Designing a minibinder against ribosome-binding factor A

How does a small protein grip a surface where oily side chains, exposed backbone and charged groups lie side by side? Covering the oily parts is generally favorable, but any polar group that loses its water needs a new partner. That is the problem posed by this site on ribosome-binding factor A from Rhodobacterales.

The target sequence: MHDGHEISEVIRRVVAEQLDPARIVDVTVSDDVDHDDEPILRVEVIFEVEGDRLDPKKVMGLVRHLREPLQALHEKRFPMISFLTLDEFSGAAA

The starting binder, 69 residues long: GLELLQEYKDGNISVAKVVDKKGIEYTARYSPDDKITLVQEGSRMQIFKSPGFNMSIIELKVKNFVPDN

Here is the predicted structure of the unmutated complex.
């Protein structure tokens, strides 16, 4: 049985590997639906990097790199991933 | 209502820069191979599952982009 902990660990590993040199401060994963009511994994990535900008090409490649590890866990939901800097997350939470 | 400011290709990736009624600028990037759209506003980004790339699709994704408070 694959639970949210295993799914979260896979996502954290892939995100950290693919977005180097950005520092990944936190990754949260929750169940949700998209605008078409399709089940998704809602992923929130909190990061720090010089210039506060992730490389868009690396970010766009994340879904491709997540495909096989999520399939191995029998997870078919699309990972809808949001990225915020630590400063933006702290300001939004206030 | 989004206004298209700029549109171009970066390799196979389609790119559109748009602005909303509040003057907030977004960049939308579409990968046809992965069928995703990446929406970016400043340092914020969000990956969406996306069937294509046109102003109606971009508007929907921007509407569902994680809002500032």
């Amino acid at each position: 049985m694959h639970d949210g902990h295993e799914i979260s660990e896979v996502i954290r590993r892939v995100v950290a590997e693919q977005l180097d040199p950005a520092r990944i401060v936190d990754v949260t994963v929750s169940d949700d639906v998209d605008h078409d009511d399709e089940p998704i994994l809602r992923v929130e990535v909190i990061f720090e990097v010089e210039g506060d900008r992730l490389d868009p090409k690396k970010v766009m490649g994340l879904v491709r790199h997540l495909r096989e590890p999520l399939q191995a866990l029998h997870e078919k939901r699309f990972p809808m991933i949001s990225f915020l800097t630590l400063d933006e997350f702290s300001g939004a939470a206030a | 209502g989004l206004e298209l400011l700029q549109e171009y290709k970066d390799g196979n990736i389609s790119v559109a820069k748009v602005v909303d009624k509040k003057g907030i600028e977004y960049t939308a990037r579409y990968s046809p191979d992965d069928k995703i759209t990446l929406v970016q506003e400043g340092s914020r980004m969000q990956i969406f599952k996306s069937p294509g790339f046109n102003m109606s699709i971009i508007e929907l994704k921007v509407k569902n982009f994680v809002p500032d408070n």

All structures and binding effects here are inferred by computation, not observed in experiments.

In the starting model, the binder's fifth strand forms backbone hydrogen bonds with target Ile81 and Phe83, while nearby side chains cover a target helix bearing Pro56, Val59 and Met60. This binder is the first running best, and each design applies script-chosen mutations to the running best of the moment.

What do p.Gln6Lys, p.Ser14Thr and p.Lys61Tyr do together? Binder Gln6 and Ser14, in the first and second strands, have no lasting target contact, while Lys61 in the binder's helix hydrogen-bonds to target His35.

Prediction: The combination is computed to be neutral and is not kept. None of the new residues engages the target, which suggests that the Lys61 hydrogen bond is dispensable.

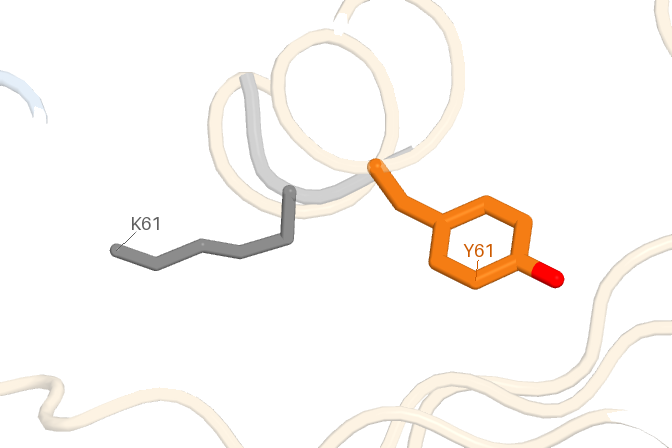
The p.Lys61Tyr site, with the old binder overlaid on the new pose; close-ups show old side chains in gray, new ones in orange and any nearby target residues in blue. In every panel, a dashed line is a polar contact in that particular model; the text counts only contacts that most of the models share.

What about p.Asn12Lys, p.Tyr30Phe and p.Ser31Asp? Binder loop residue Asn12 has no steady target partner, and Tyr30 and Ser31 in the third strand only graze target Met60.

Prediction: This design is predicted to bind better and becomes the running best. Asp31 lies near target Arg64, and binder Asp34 adds a salt bridge to target Arg67, although binder Leu60 and Lys61 let go of target His35. Extra negative charge may suit these arginines, but Lys12 also brings a positive charge near Arg64, and no single mutation can be credited.

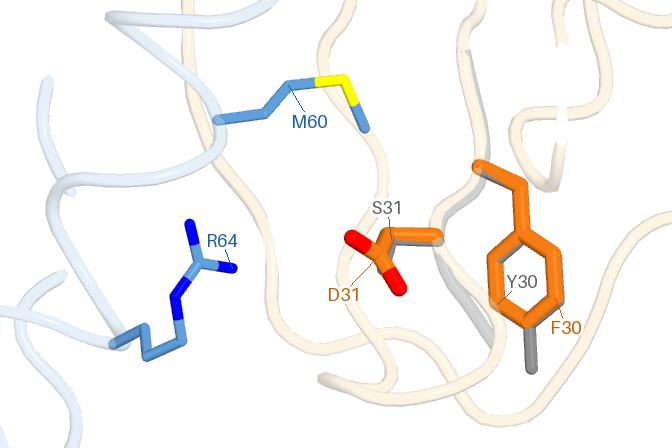
Mutations p.Ser31Asp and p.Tyr30Phe beside target Met60 and Arg64.

How does p.Asn64Met fare? Asn64, in the binder's helix, rests against target His35 and hydrogen-bonds to it.

Prediction: It is a large predicted loss. Methionine makes no steady contact, probably because it lacks the amide that pairs with the histidine.

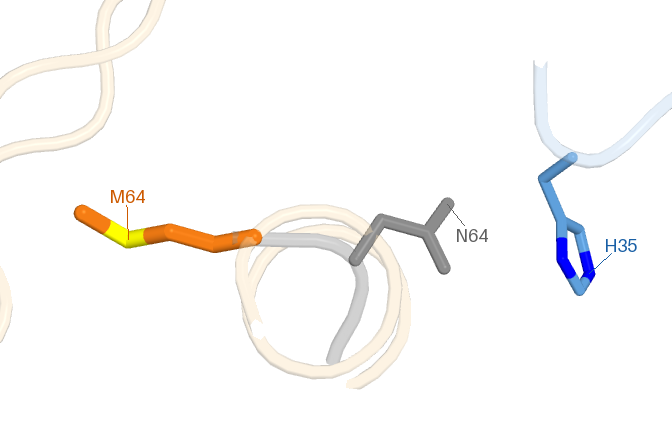
Mutation p.Asn64Met with target His35.

What follows from p.Arg29His? Binder Arg29, in the third strand, lies across target Pro56 and Met60.

Prediction: Predicted binding is much weaker. Histidine keeps those partners, but binder Ile13 loses target Met60 and binder Phe48 loses target Met80. The shorter, stiffer side chain may change how the whole binder sits.

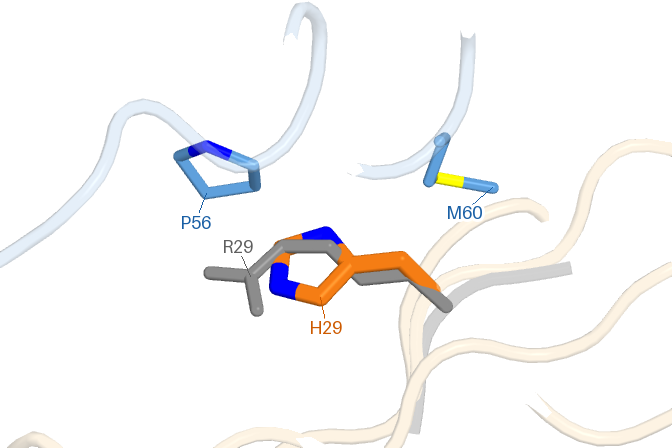
Mutation p.Arg29His with target Pro56 and Met60.

Does p.Asp31Gln matter? Binder Asp31 only brushes target Met60 and Arg64.

Prediction: The mutation is predicted to be deleterious. Glutamine still skims Met60 but no longer reaches Arg64, consistent with a useful attraction between the aspartate and that arginine.

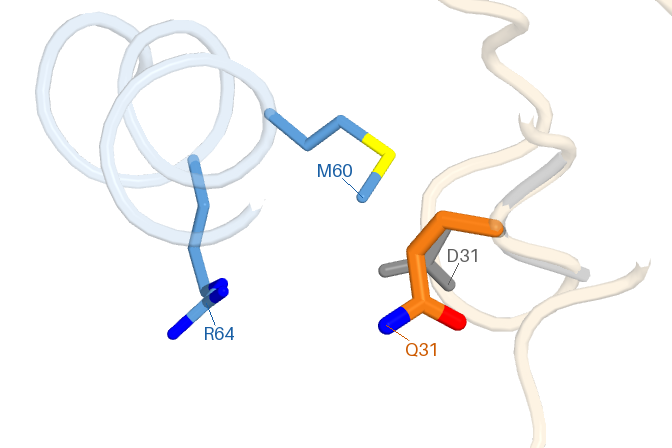
Mutation p.Asp31Gln near target Met60 and Arg64.

What happens with p.Leu38Phe, p.Gln40Ile and p.Ser43Asp? In the binder's fourth strand, Leu38 covers target Pro56, Val59 and Met60, and Gln40 grazes Arg53 and Pro56. Binder loop residue Ser43 touches target Asp52 and hydrogen-bonds to Glu88.

Prediction: The set is computed to be highly unfavorable, with no reliable bound arrangement. Phenylalanine may crowd the target helix, and aspartate may repel its acidic neighbors, but the effects cannot be separated.

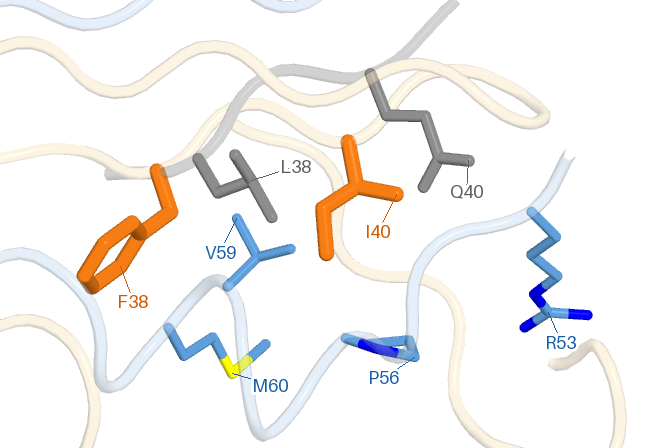
Mutations p.Leu38Phe and p.Gln40Ile with target Arg53, Pro56, Val59 and Met60.

What does the charge reversal p.Arg44Glu do? Binder Arg44, in the fifth strand, leans on target Leu84 and Glu88.

Prediction: The design is predicted to bind far worse and cannot be placed with confidence. Repulsion between the new glutamate and target Glu88 is a likely cause.

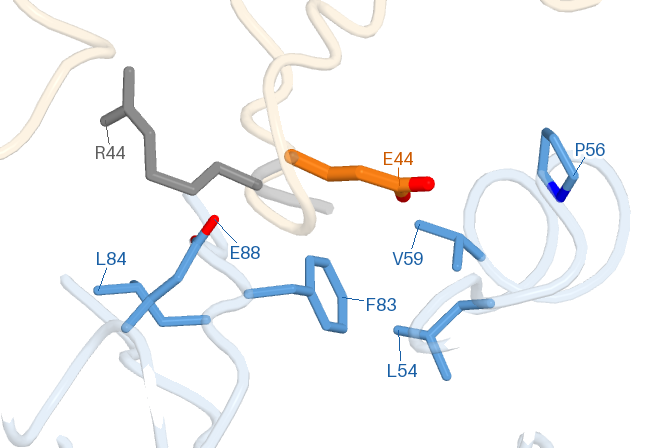
Mutation p.Arg44Glu, overlaid on the earlier pose, near target Phe83, Leu84 and Glu88.

How do p.Asp31Tyr, p.Asp34Gln and p.Ile36Met combine? Binder Asp31 skims target Met60 and Arg64, and loop residue Asp34 forms salt bridges with target Arg64 and Arg67. Binder Ile36, in the fourth strand, sits against target Met60, Val63 and Phe78.

Prediction: They give a large predicted loss. Tyr31 settles on Met60 and Met36 keeps the isoleucine's partners, but Gln34 merely rests against Arg64. The added packing seems a poor exchange for the salt bridges.

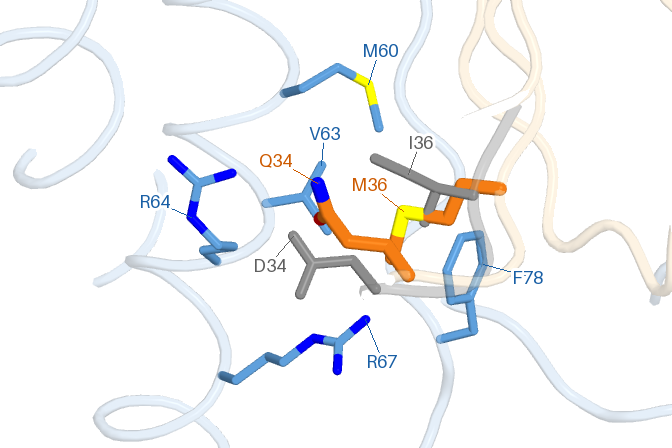
Mutations p.Ile36Met and p.Asp34Gln with target Met60, Val63, Arg64, Arg67 and Phe78.

What comes of p.Thr27Ile, p.Phe30Tyr and p.Thr37Phe? The two binder threonines, in the third and fourth strands, have no lasting target contact, and Phe30 just reaches target Met60.

Prediction: The design is predicted to be neutral, so the running best stands. Ile27 and Phe37 stay out of the interface and Tyr30 remains at its edge, which probably explains the tolerance.

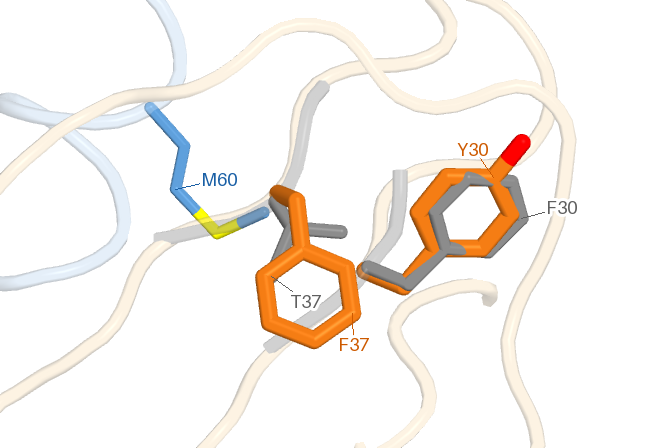
Mutations p.Phe30Tyr and p.Thr37Phe with target Met60.

What about p.Asp31Arg, p.Asp34Glu and p.Ile36Leu? Binder Asp31 borders target Met60 and Arg64, Asp34 pairs with Arg64 and Arg67, and Ile36 meets Met60, Val63 and Phe78.

Prediction: Predicted binding is far weaker. Glu34 holds Arg64 but loses Arg67, Leu36 loses Met60, and Arg31 only grazes Met60. Side-chain shape may matter here, though the charge reversal near the target arginines could also be responsible.

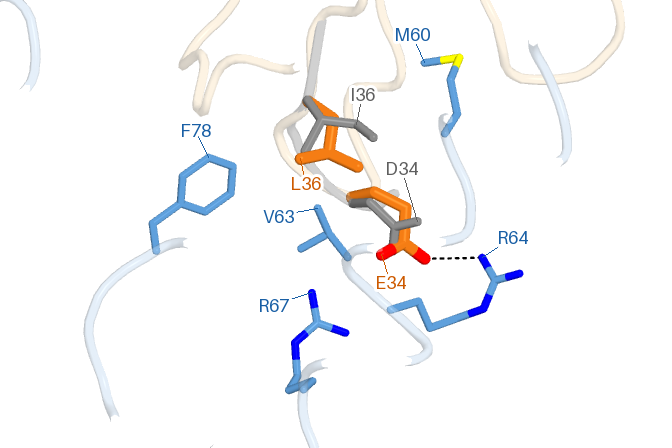
Mutations p.Ile36Leu and p.Asp34Glu with target Met60, Val63, Arg64, Arg67 and Phe78.

What is the effect of p.Gly42Lys? Gly42, in the binder loop before the fifth strand, makes glancing contact with target Arg53.

Prediction: It is computed to be strongly unfavorable. Lysine finds no steady partner. The loop may need glycine's backbone freedom, or Arg53 may repel the new charge.

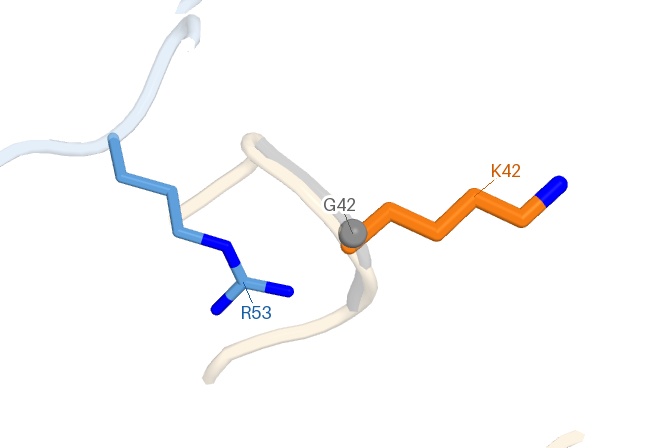
Mutation p.Gly42Lys near target Arg53.

How do p.Gly42Ser, p.Phe48Val and p.Lys49Asp fare? Binder Gly42 skirts target Arg53, while fifth-strand Phe48 and Lys49 lie against target Met80 and Phe78, respectively.

Prediction: The design is predicted to bind much worse, and its position on the target is uncertain. Shorter side chains may leave Met80 and Phe78 uncovered, and losing the glycine may add to the cost.

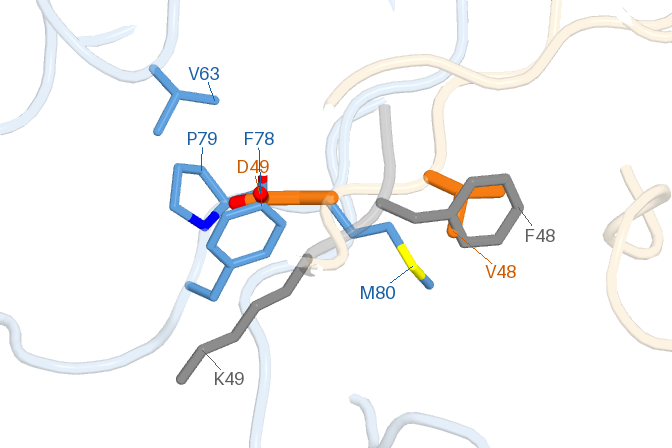
Mutations p.Lys49Asp and p.Phe48Val, overlaid on the earlier pose, near target Phe78 and Met80.

What do p.Asp10Trp, p.Ser43Ile and p.Lys49Phe bring? Binder Asp10, in the first strand, forms a salt bridge with target Lys57. Binder Ser43 meets target Asp52 and Glu88, and Lys49 meets Phe78.

Prediction: They bring a large predicted loss, with no dependable model of the complex. Hydrophobic groups cannot supply the salt bridge or the serine's hydrogen bond, which may account for it.

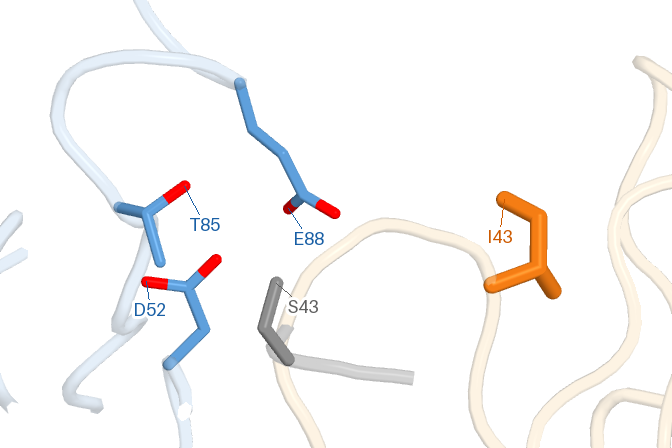
Mutation p.Ser43Ile, overlaid on the earlier pose, with target Asp52, Thr85 and Glu88.

What happens with p.Ile36Tyr, p.Gly42Gln and p.Ile47Tyr? Binder Ile36 contacts target Met60, Val63 and Phe78, and Gly42 borders Arg53. Binder Ile47, in the fifth strand, nestles among target Val59, Val63, Ile81 and Phe83.

Prediction: The set is predicted to be highly deleterious, and no convincing complex emerges. Two tyrosines may overfill the hydrophobic patch, though the glycine is lost as well.

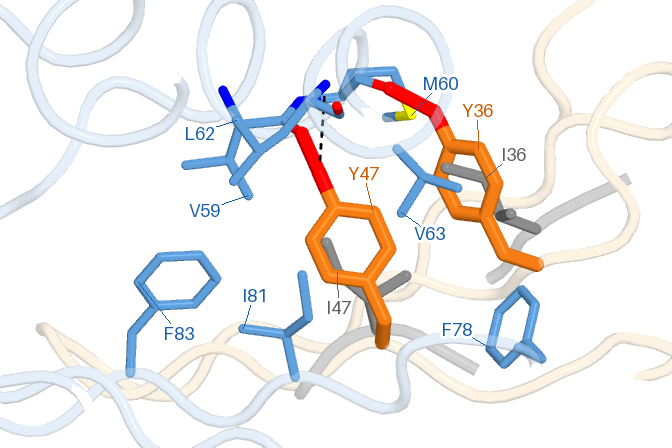
Mutations p.Ile47Tyr and p.Ile36Tyr among target Val59, Met60, Val63, Phe78, Ile81 and Phe83.

Does p.Gln40Leu make a difference? Binder Gln40 has only light contact with target Arg53 and Pro56.

Prediction: Predicted binding is much weaker, and the binder has no reliable placement. The glutamine's sparse contacts do not explain so large an effect.

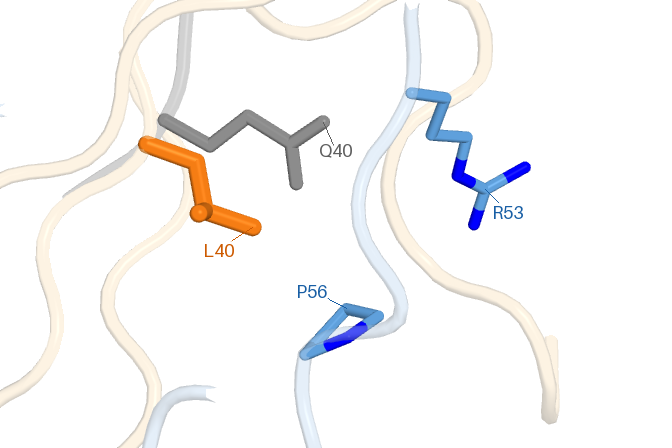
Mutation p.Gln40Leu with target Arg53 and Pro56.

What does p.Ile47Tyr do alone? Binder Ile47 fits against target Val59, Val63, Ile81 and Phe83, and its backbone hydrogen-bonds to Ile81.

Prediction: It is a large predicted loss. Tyrosine retains those contacts and also reaches target Leu62 and Phe78, but binder Ile13 comes off target Met60. Touching more residues need not mean fitting better: the ring may be too bulky, or its hydroxyl costly to bury.

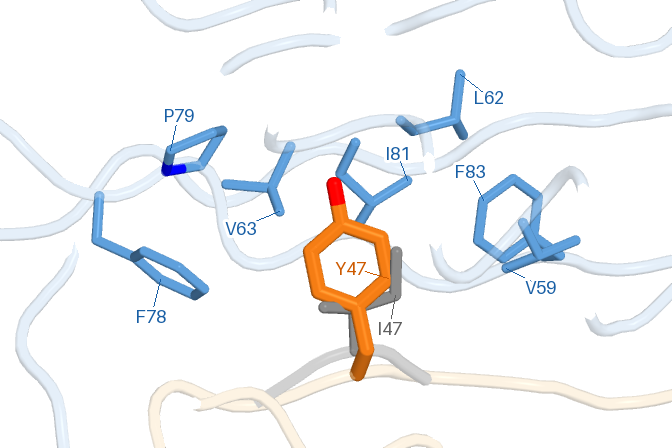
Mutation p.Ile47Tyr among target Val59, Leu62, Val63, Phe78, Ile81 and Phe83.

How about p.Gly42Gln, p.Gln46Arg and p.Ile47Leu? Binder Gly42 borders target Arg53, fifth-strand Gln46 touches and hydrogen-bonds to target Ser82, and Ile47 occupies the hydrophobic patch just described.

Prediction: The combination is computed to be very unfavorable, leaving the bound arrangement unresolved. Replacing glycine could be enough, so this says little about leucine or arginine alone.

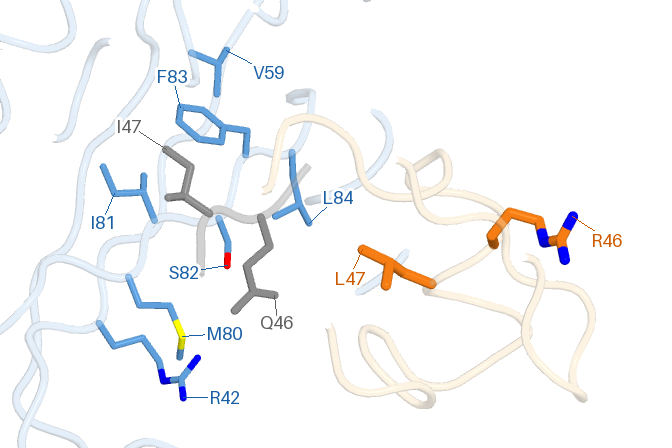
Mutations p.Ile47Leu and p.Gln46Arg, overlaid on the earlier pose, near target Arg42, Val59, Ile81, Ser82 and Phe83.

What follows from p.Pro67Ala? Pro67, near the end of the binder's helix, has no steady target contact.

Prediction: The mutation is predicted to be beneficial and joins the running best. Alanine has no steady target contact either, but neighboring binder Asp68 gains a hydrogen bond to target His35 and a salt bridge to target Arg42. Removing proline's backbone constraint probably lets the helix bring that aspartate into position.

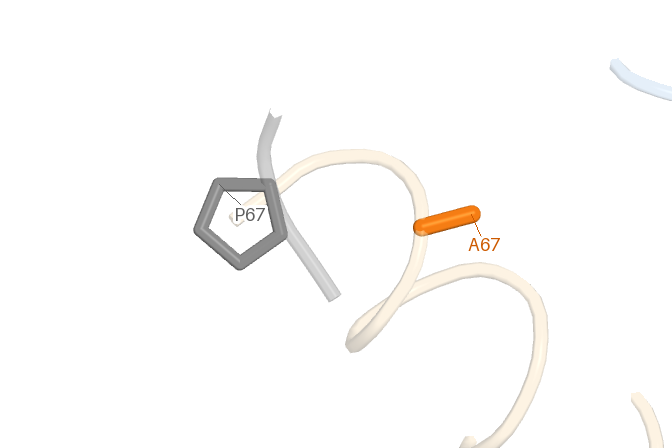
The p.Pro67Ala site, with the old binder overlaid on the new pose.

This design is the best overall. It carries p.Asn12Lys, p.Tyr30Phe, p.Ser31Asp and p.Pro67Ala, has a confidently modelled interface, and is predicted to bind far better than the starting binder.

Its sequence: GLELLQEYKDGKISVAKVVDKKGIEYTARFDPDDKITLVQEGSRMQIFKSPGFNMSIIELKVKNFVADN

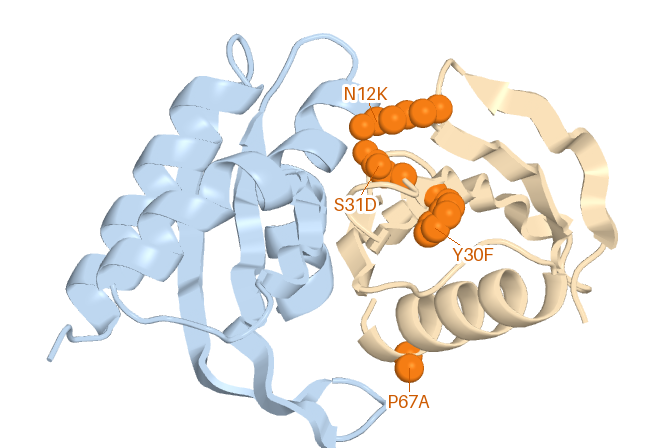
The final complex, with the target in pale blue, the binder in pale orange and side chains that differ from the start as orange spheres.

What does this target want from a binder? The predictions favor a strand that pairs with the target's own, with binder Met45 and Ile47 bonding to the backbone of target Phe83 and Ile81. Beside it, they favor medium-sized aliphatic side chains, binder Ile36, Leu38 and Ile47, over the patch around target Val59, Met60 and Val63. Binder Ile13, Arg29, Phe48 and Lys49 extend that cover.

Around this core, the predictions favor matched polar partners: binder Asp31 and Asp34 toward the target's Arg64 and Arg67 patch, Asp10 toward Lys57, and Ser43 and Arg44 toward Glu88. In the binder's helix, they favor Asn64 against target His35, and alanine over proline at position 67, with Asp68 reaching target His35 and Arg42.

The predictions argue against tyrosine at binder position 47, an acid at 44, histidine at 29 and methionine at 64. They also favor keeping binder Gln40 and Gly42, a reminder that a residue with little direct contact is not necessarily free to change.